Scientist: What surface of the target, a Paenibacillus phage portal protein, does this antibody Fv cover?

The target sequence is: MATTDDGRPKKTATYAEYLVQTALKILNTERFQYVVYDADIGVERSEWANWEDVEIKRDIEEALTAHAEISQAEVLSMERDGQNMYLKIKLTGLAGEAELKEAIEL

The starting antibody is: VH: EVQLVQSGAEVKKPGESLKISCKGSGYTFTAYSIGWVRQMPGKGLEWMGIINPYTGFTRYSPSFQGQVTISADKSITTAYLQWSSLKASDTAMYYCARYDQVGSGGFDHWGQGTLVTVSS VL: DIVMTQTPLSSPVTLGQPASISCRSSQSLLGSDGRNDLYWLQQRPGQPPRLLIYEASNRYSGVPDRFSGSGAGTDFTLKISRVEAEDVGVYYCMQNFRISFTFGGGTKVEIK

The two are predicted to dock like this:
């Protein structure tokens, strides 16, 4: 079993795995290096240490729903512990749902 | 079908290094984290640590921090557990397990275990 | 570390009778999302563990409905409504609060 770098699942993957792979790619992409046509992809992760939780939540949810396959994204919980942030995110796609439980360094 | 296949049993001497493997198949390897669990003979389960093979994030139980190294190679869908210098007290069964971050949040699939015996 | 305490240590039961296993955590497992990060595993003799119950009360795929989980916060219970021969083994609770894991000490279920 393998996945591609673009985050699309290979033929044995489930739809939920595809959603999670796509979300991980977005969350690990720093939005906006310079003004270019694909600068809309990703999050402003380098800024999160200076933001309130509500701003981080909005960045995450907007970045995820910008992808055509993700119709809704909801941060169910966001908890900080030192340099780590623990996220639970509900993803609603065109053909199903998934949940992402992840740790992110700030 | 989701499978986690671990490397075979090992018999080692104190002071030797060891790297055991856990190969995942039948699922999107980078969508799930892999945990390692120790079970000493006749004892319960102990969590050792976890790795997200997409991000490289690792977290160790305090009891195992600095005692082992957890790594993964996503190109061959394999996670690893490694000792630089084994002790007799490392004699145990070691399991890898898939952390179901996509759904249940539990360890939903387990490898068959790797028995490590460390004796002089 | 969150300490998980299981009782009883051993639960000999007559075939067809119920079994009940208790698990207590040293701190609440209730997340800000209203879900409890508590899990039950079964380890049959000579086998790896398998997931039975996730988030305190949800049966994992393929788990018979004679298994049920309940509880919230710090106190949780696994019940087997009618113990069958295949249910012999050791049962563990596990917490997964903030992607950090602790197991209870285990409860051995055996037929008497």
């Amino acid at each position: 079993m393998a996945t591609t770098d673009d985050g699309r699942p290979k033929k044995t993957a489930t739809y939920a795995e595809y959603l999670v792979q796509t979300a991980l790619k977005i969350l690990n992409t720093e939005r906006f290096q310079y003004v270019v046509y694909d600068a809309d992809i990703g999050v402003e992760r380098s800024e999160w240490a200076n933001w309130e939780d509500v701003e981080i939540k909005r960045d995450i949810e907007e970045a995820l729903t910008a992808h055509a396959e993700i119709s809704q994204a909801e941060v169910l919980s966001m908890e900080r512990d030192g340099q780590n942030m623990y996220l639970k995110i509900k993803l609603t796609g065109l053909a199903g749902e998934a949940e992402l439980k992840e740790a992110i360094e700030l | 079908e989701v499978q986690l296949v671990q490397s075979g049993a090992e018999v080692k001497k104190p002071g030797e290094s060891l790297k055991i493997s856990c190969k995942g198949s039948g699922y999107t390897f980078t969508a799930y984290s892999i945990g390692w669990v120790r079970q000493m003979p006749g004892k319960g389960l102990e969590w050792m640590g976890i790795i997200n093979p997409y991000t490289g994030f690792t977290r160790y139980s305090p009891s195992f921090q600095g005692q082992v190294t957890i790594s993964a190679d996503k190109s061959i869908t394999t996670a690893y557990l490694q000792w630089s210098s084994l002790k007799a007290s490392d004699t145990a069964m070691y399991y890898c397990a898939r952390y179901d971050q996509v759904g249940s949040g539990g360890f939903d699939h387990w490898g068959q275990g790797t028995l490590v015996t460390v004796s002089s | 570390d969150i300490v998980m305490t299981q009782t009883p240590l051993s639960s000999p039961v007559t075939l067809g009778q119920p079994a009940s296993i208790s698990c207590r955590s040293s701190q609440s497992l209730l997340g800000s999302d209203g879900r409890n990060d508590l899990y039950w595993l079964q380890q049959r003799p000579g086998q790896p563990p398998r997931l039975l119950i996730y988030e305190a009360s949800n049966r994992y795929s393929g788990v018979p409905d004679r298994f049920s989980g309940s509880g919230a916060g710090t106190d949780f219970t696994l019940k087997i409504s009618r113990v069958e021969a295949e249910d012999v083994g050791v049962y563990y609770c596990m917490q997964n609060f903030r992607i950090s894991f602790t197991f209870g000490g285990g409860t051995k279920v055996e037929i008497k």

Colleague: It covers a helix face and neighboring strands, where hydrophobic patches lie among acidic residues and lysines. The structures and outcomes we discuss are a model's predictions, plausible but unverified by measurement. Antibody residues carry H: or L: for the heavy or light chain, target residues have no prefix, and numbering is sequential along each chain.

Scientist: What does H:Ala31 to Tyr do in CDR-H1?

Colleague: It scores far below the start. The alanine rests against Glu17 on the helix, and a ring may not fit there, though the variant has no reliable pose.

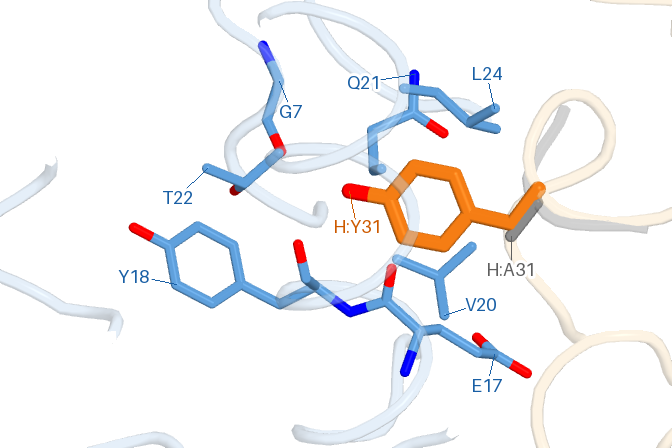
H:Ala31 to Tyr is overlaid on the earlier pose near Glu17 and Gln21, with the old side chain gray, the new orange and target residues blue. Here and below, any dashes link polar atoms that lie close in one sampled model; the description keeps to bonds found in a majority of the models.

Scientist: And H:Tyr27 to Asn with H:Arg98 to Leu?

Colleague: The calculation strongly disfavors the pair and cannot place it confidently. Both original residues only graze Glu17, so they may instead support the heavy-chain loops.

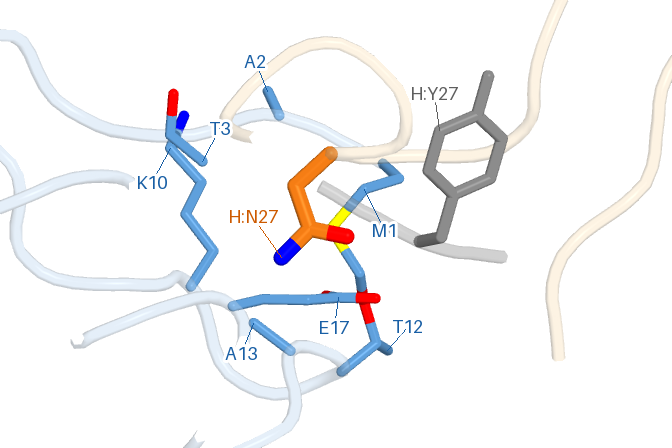
H:Tyr27 to Asn is overlaid on the earlier pose near Ala13 and Glu17.

Scientist: What about H:Phe57 to Leu in CDR-H2?

Colleague: It is inferior by the score. The ring lies against Asn84, Ala103 and Glu105. Leucine may cover that patch less well, but its placement is uncertain.

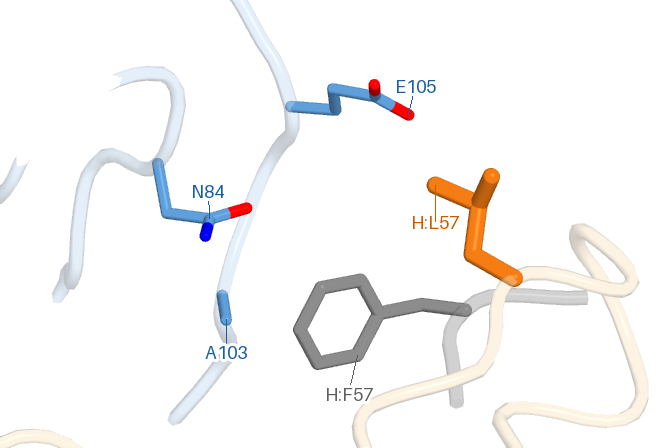
H:Phe57 to Leu is shown with Asn84, Ala103 and Glu105.

Scientist: How does H:Ser104 to Phe fare with L:Asp37 to Thr?

Colleague: It scores level with the start and is not kept. Either residue at H:104 merely brushes Lys101, while threonine gives up a salt bridge to Lys88. That bridge seems dispensable, unless the substitutions offset each other.

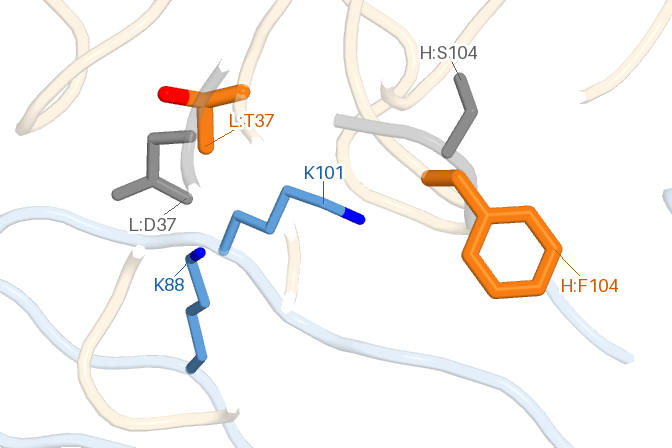
L:Asp37 to Thr and H:Ser104 to Phe appear with Lys88 and Lys101.

Scientist: And L:Ile99 to Glu in CDR-L3?

Colleague: The score hardly moves, so the start remains the current lead. Packing shifts from Glu102 and Ala103 to Tyr86, which loses its hydrogen bond with H:Arg59. New contacts from H:Phe57 and H:Gln101 may compensate.

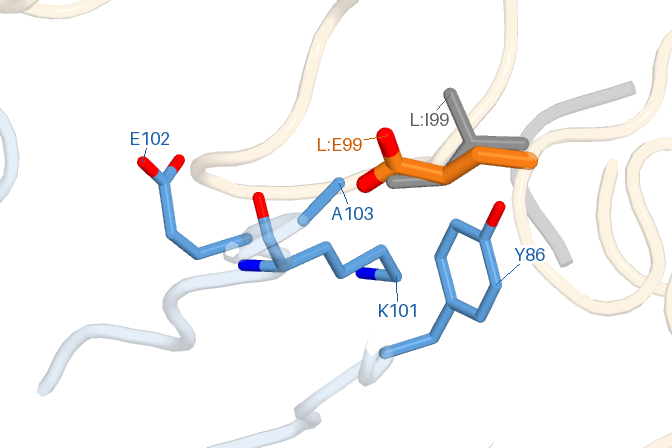
L:Ile99 to Glu is shown with Tyr86, Glu102 and Ala103.

Scientist: What happens with L:Gly31 to Asp in CDR-L1?

Colleague: It scores above the start and becomes the current lead. Glycine has no lasting contact, whereas aspartate hydrogen-bonds to Ser77 and forms a salt bridge with Lys88. These apparently outweigh having the acidic Glu79 nearby.

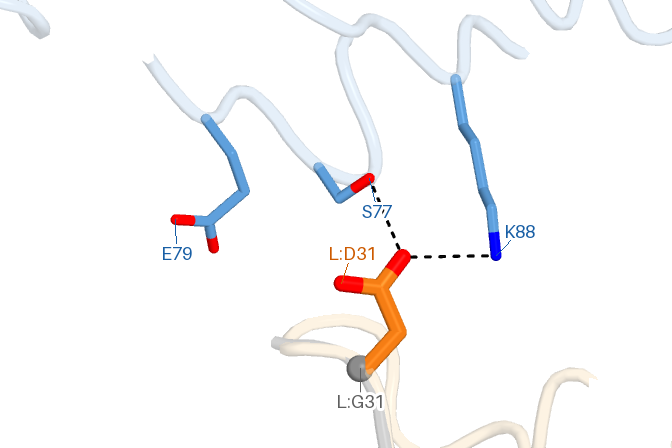
L:Gly31 to Asp appears with Ser77, Glu79 and Lys88.

Scientist: On that background, what does L:Arg98 to Lys do?

Colleague: It roughly ties, so arginine stays. Lysine loses the salt bridge to Glu79 but still lies against Glu79 and Tyr86 and also reaches Asp81. A long, positive side chain may suffice.

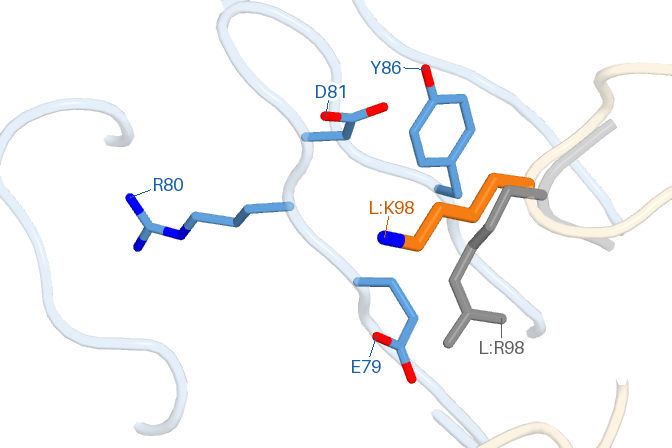
L:Arg98 to Lys is shown with Glu79, Asp81 and Tyr86.

Scientist: What about H:Gln101 to Phe with L:Arg35 to Asp?

Colleague: This is expected to be a much weaker binder, with no dependable pose. In the current lead, H:Gln101 pairs backbones with Lys101 and hydrogen-bonds to Glu102, while L:Arg35 bridges to Glu99. Phenylalanine has no polar group, and aspartate could repel Glu99, so either may be responsible.

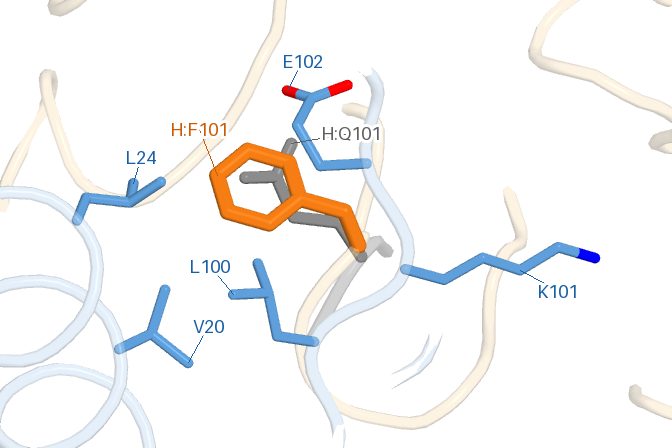
H:Gln101 to Phe appears with Leu100, Lys101 and Glu102.

Scientist: And H:Thr55 to Ser with H:Gly103 to Phe?

Colleague: The calculation has no real preference, and neither is kept. H:55 stays at the margin near Asn28 and Glu102. The phenylalanine preserves the backbone hydrogen bond to Lys101 and adds contact with Arg8, without net benefit for the pair.

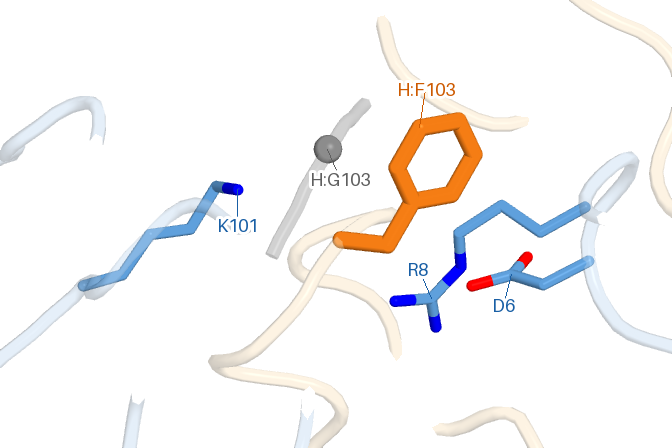
H:Gly103 to Phe is shown with Asp6, Arg8 and Lys101.

Scientist: How about H:Thr28 to Trp with L:Asp37 to Tyr?

Colleague: That variant is far inferior by the score, and its pose is unresolved. Threonine hydrogen-bonds to Glu17 and touches Gln21, while aspartate pairs with Lys88. Since the Lys88 bridge seems dispensable in an earlier variant, crowding or loss of the threonine hydroxyl is likelier to matter.

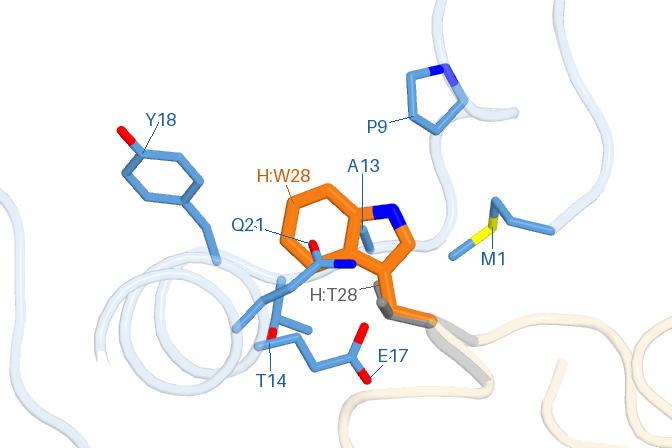
H:Thr28 to Trp is overlaid on the earlier pose near Glu17 and Gln21.

Scientist: What comes of H:Phe57 to Ser with L:Ile99 to Pro?

Colleague: It scores far below the current lead, without a trustworthy pose. Both original side chains meet the strand around Ala103. Serine removes the ring, as leucine does, and proline may also distort CDR-L3.

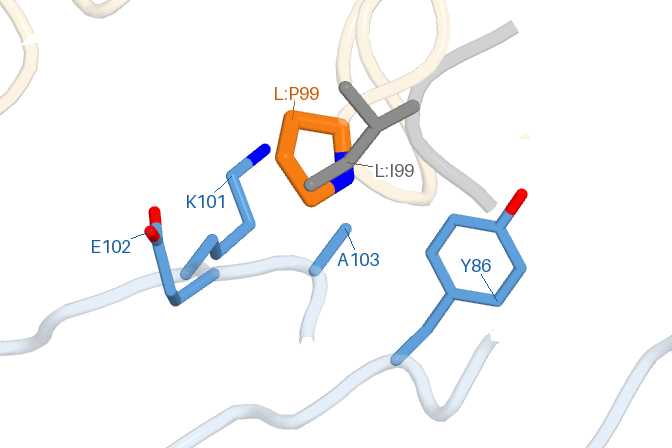
L:Ile99 to Pro appears with Tyr86, Glu102 and Ala103.

Scientist: And H:Val102 to Phe with L:Ile99 to Phe?

Colleague: The calculation disfavors them. Valine fits against Ala16 and Val20 while pairing backbones with Glu99. Both rings touch more residues, but that pairing disappears, as do the hydrogen bonds from H:Gly103 to Lys101 and L:Asp31 to Ser77. The bulk may push CDR-H3 off the strand.

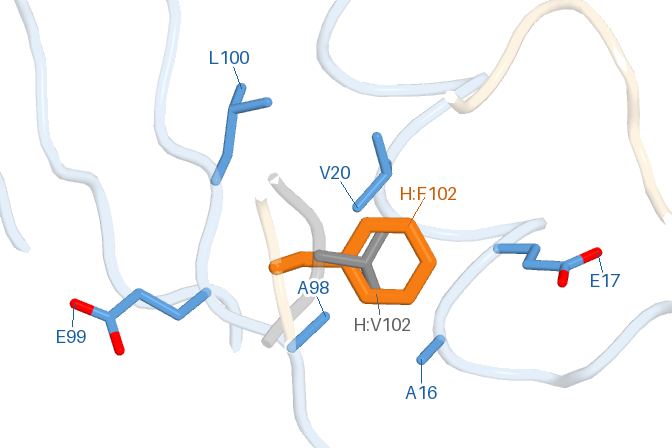
H:Val102 to Phe is shown with Ala16, Val20 and Glu99.

Scientist: What about H:Gly103 to Phe with H:Ser104 to His?

Colleague: This variant is far superior by the score and becomes the current lead. The ring now settles against Ala13 and Ala16, keeping the backbone bond to Lys101. Histidine only skims Lys101, though H:Tyr99 gains packing there. Covering the alanines plausibly helps, but the same ring brings no gain alongside H:Ser55, so the credit belongs to the pair.

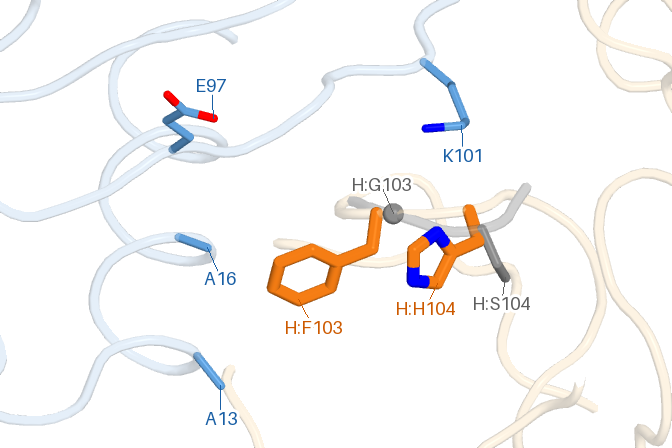
H:Gly103 to Phe and H:Ser104 to His appear with Ala13, Ala16 and Lys101.

Scientist: How does H:Ala31 to Gly do with L:Asp33 to Ser?

Colleague: A much weaker binder is predicted. Glycine gives up the packing against Glu17, and serine keeps Leu76 but loses the Lys88 salt bridge. Either loss could matter, and new hydrogen bonds elsewhere apparently fail to compensate.

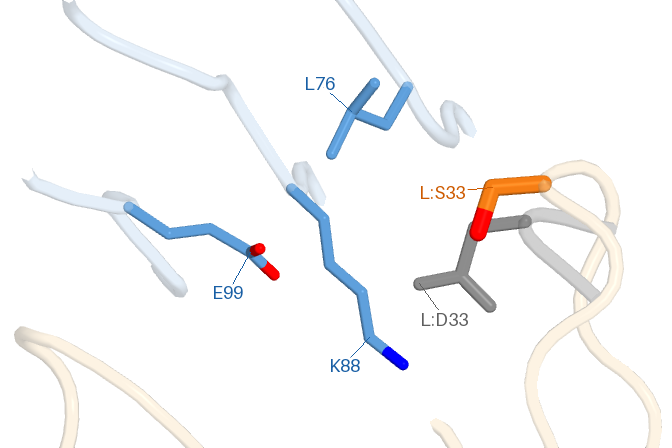
L:Asp33 to Ser is shown with Leu76, Lys88 and Glu99.

Scientist: And H:Asn52 to Leu in CDR-H2?

Colleague: It scores below the current lead. The amide hydrogen-bonds to Glu102, whereas leucine makes only glancing contact with Glu102 and Leu24, suggesting that this spot needs a polar group. The H:Arg59 bridge to Asp81 and H:Tyr99 packing against Lys101 also go.

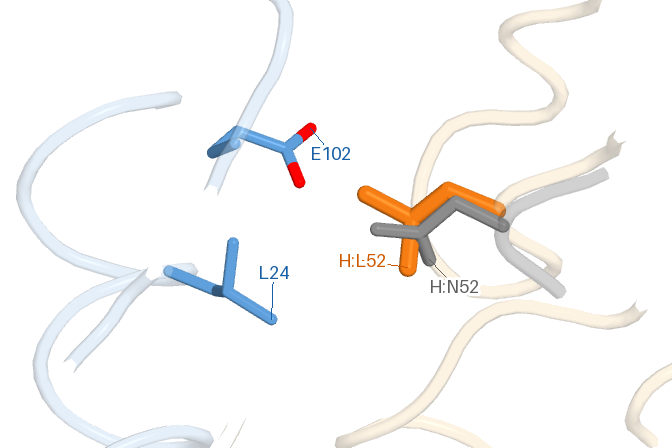
H:Asn52 to Leu appears with Leu24 and Glu102.

Scientist: What does H:Arg98 to Asn do with H:Phe103 to Asn?

Colleague: It is heavily disfavored by the calculation. H:103 loses both its alanine packing and its backbone bond to Lys101, and H:98 loses its faint contact with Glu17. This fits a useful role for the ring, but the other variant replacing H:Arg98 also fares badly.

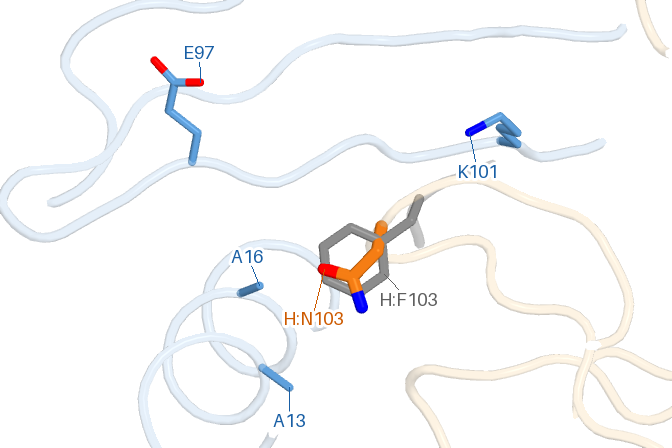
H:Phe103 to Asn is shown with Ala13, Ala16 and Lys101.

Scientist: What about L:Asp31 to Glu with L:Phe97 to Lys?

Colleague: The pair scores far below the current lead. Glutamate loses the bonds to Ser77 and Lys88 yet stays near Glu79, so the longer acid seems to keep only the repulsion. Lysine, like the phenylalanine it replaces, scarcely reaches Glu79.

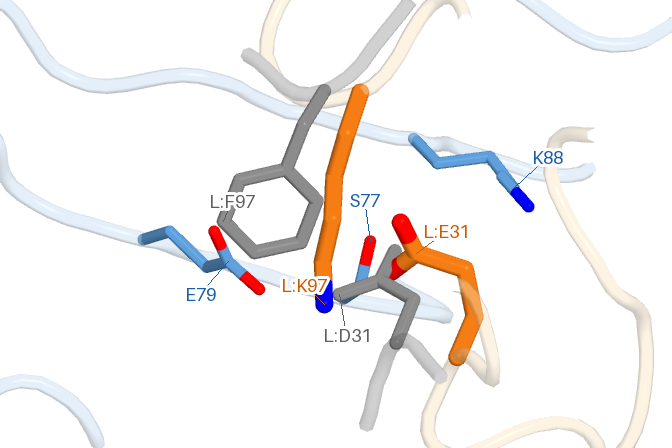
L:Asp31 to Glu and L:Phe97 to Lys appear with Ser77, Glu79 and Lys88.

Scientist: And L:Phe97 to Arg with L:Ile99 to Met?

Colleague: The calculation favors this variant, making it the current lead. Arginine forms a salt bridge with Glu79, and methionine retains the packing against Tyr86, Glu102 and Ala103. L:Arg98 also takes over the Asp81 bridge from H:Arg59. Better charge pairing is a likely reason, though neither substitution is tested alone.

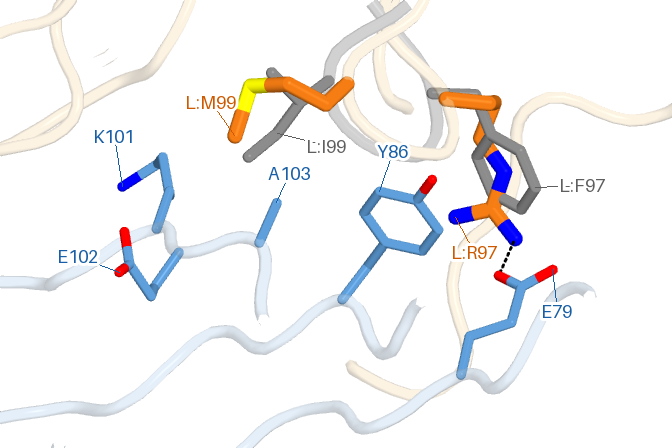
L:Ile99 to Met and L:Phe97 to Arg are shown with Glu79, Tyr86, Glu102 and Ala103.

Scientist: Which design ranks highest overall?

Colleague: That one, which carries L:Gly31 to Asp, H:Gly103 to Phe, H:Ser104 to His, L:Phe97 to Arg and L:Ile99 to Met. It scores far above the start, and its interface is predicted with confidence.

Its sequence is: VH: EVQLVQSGAEVKKPGESLKISCKGSGYTFTAYSIGWVRQMPGKGLEWMGIINPYTGFTRYSPSFQGQVTISADKSITTAYLQWSSLKASDTAMYYCARYDQVFHGGFDHWGQGTLVTVSS VL: DIVMTQTPLSSPVTLGQPASISCRSSQSLLDSDGRNDLYWLQQRPGQPPRLLIYEASNRYSGVPDRFSGSGAGTDFTLKISRVEAEDVGVYYCMQNRRMSFTFGGGTKVEIK

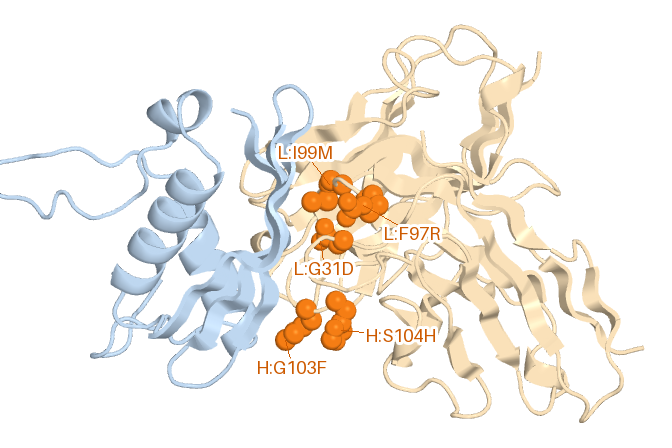
The whole complex shows the target in pale blue and the antibody in pale orange, with side chains that differ from the start as orange spheres.

Scientist: So what does this target want from a binder?

Colleague: At the helix, the predictions favor compact H:Thr28 and H:Ala31 against Glu17, with hydrophobic H:Val102 and H:Phe103 around Ala16, the ring accompanied by H:His104. Along the strands, they favor CDR-H3 backbone bonds to Glu99 and Lys101, polar H:Asn52 at Glu102, and aromatic H:Phe57 over Asn84 and Ala103.

In the light chain, they favor matched charges: aspartates at L:31 and L:33 for Lys88, L:Arg35 for Glu99, and arginines at L:97 and L:98 for the acidic patch of Glu79 and Asp81.

They argue against large rings at H:28, H:31, H:101 and H:102, a longer acid at L:31, and replacing H:Arg98, although most of those warnings rest on paired substitutions.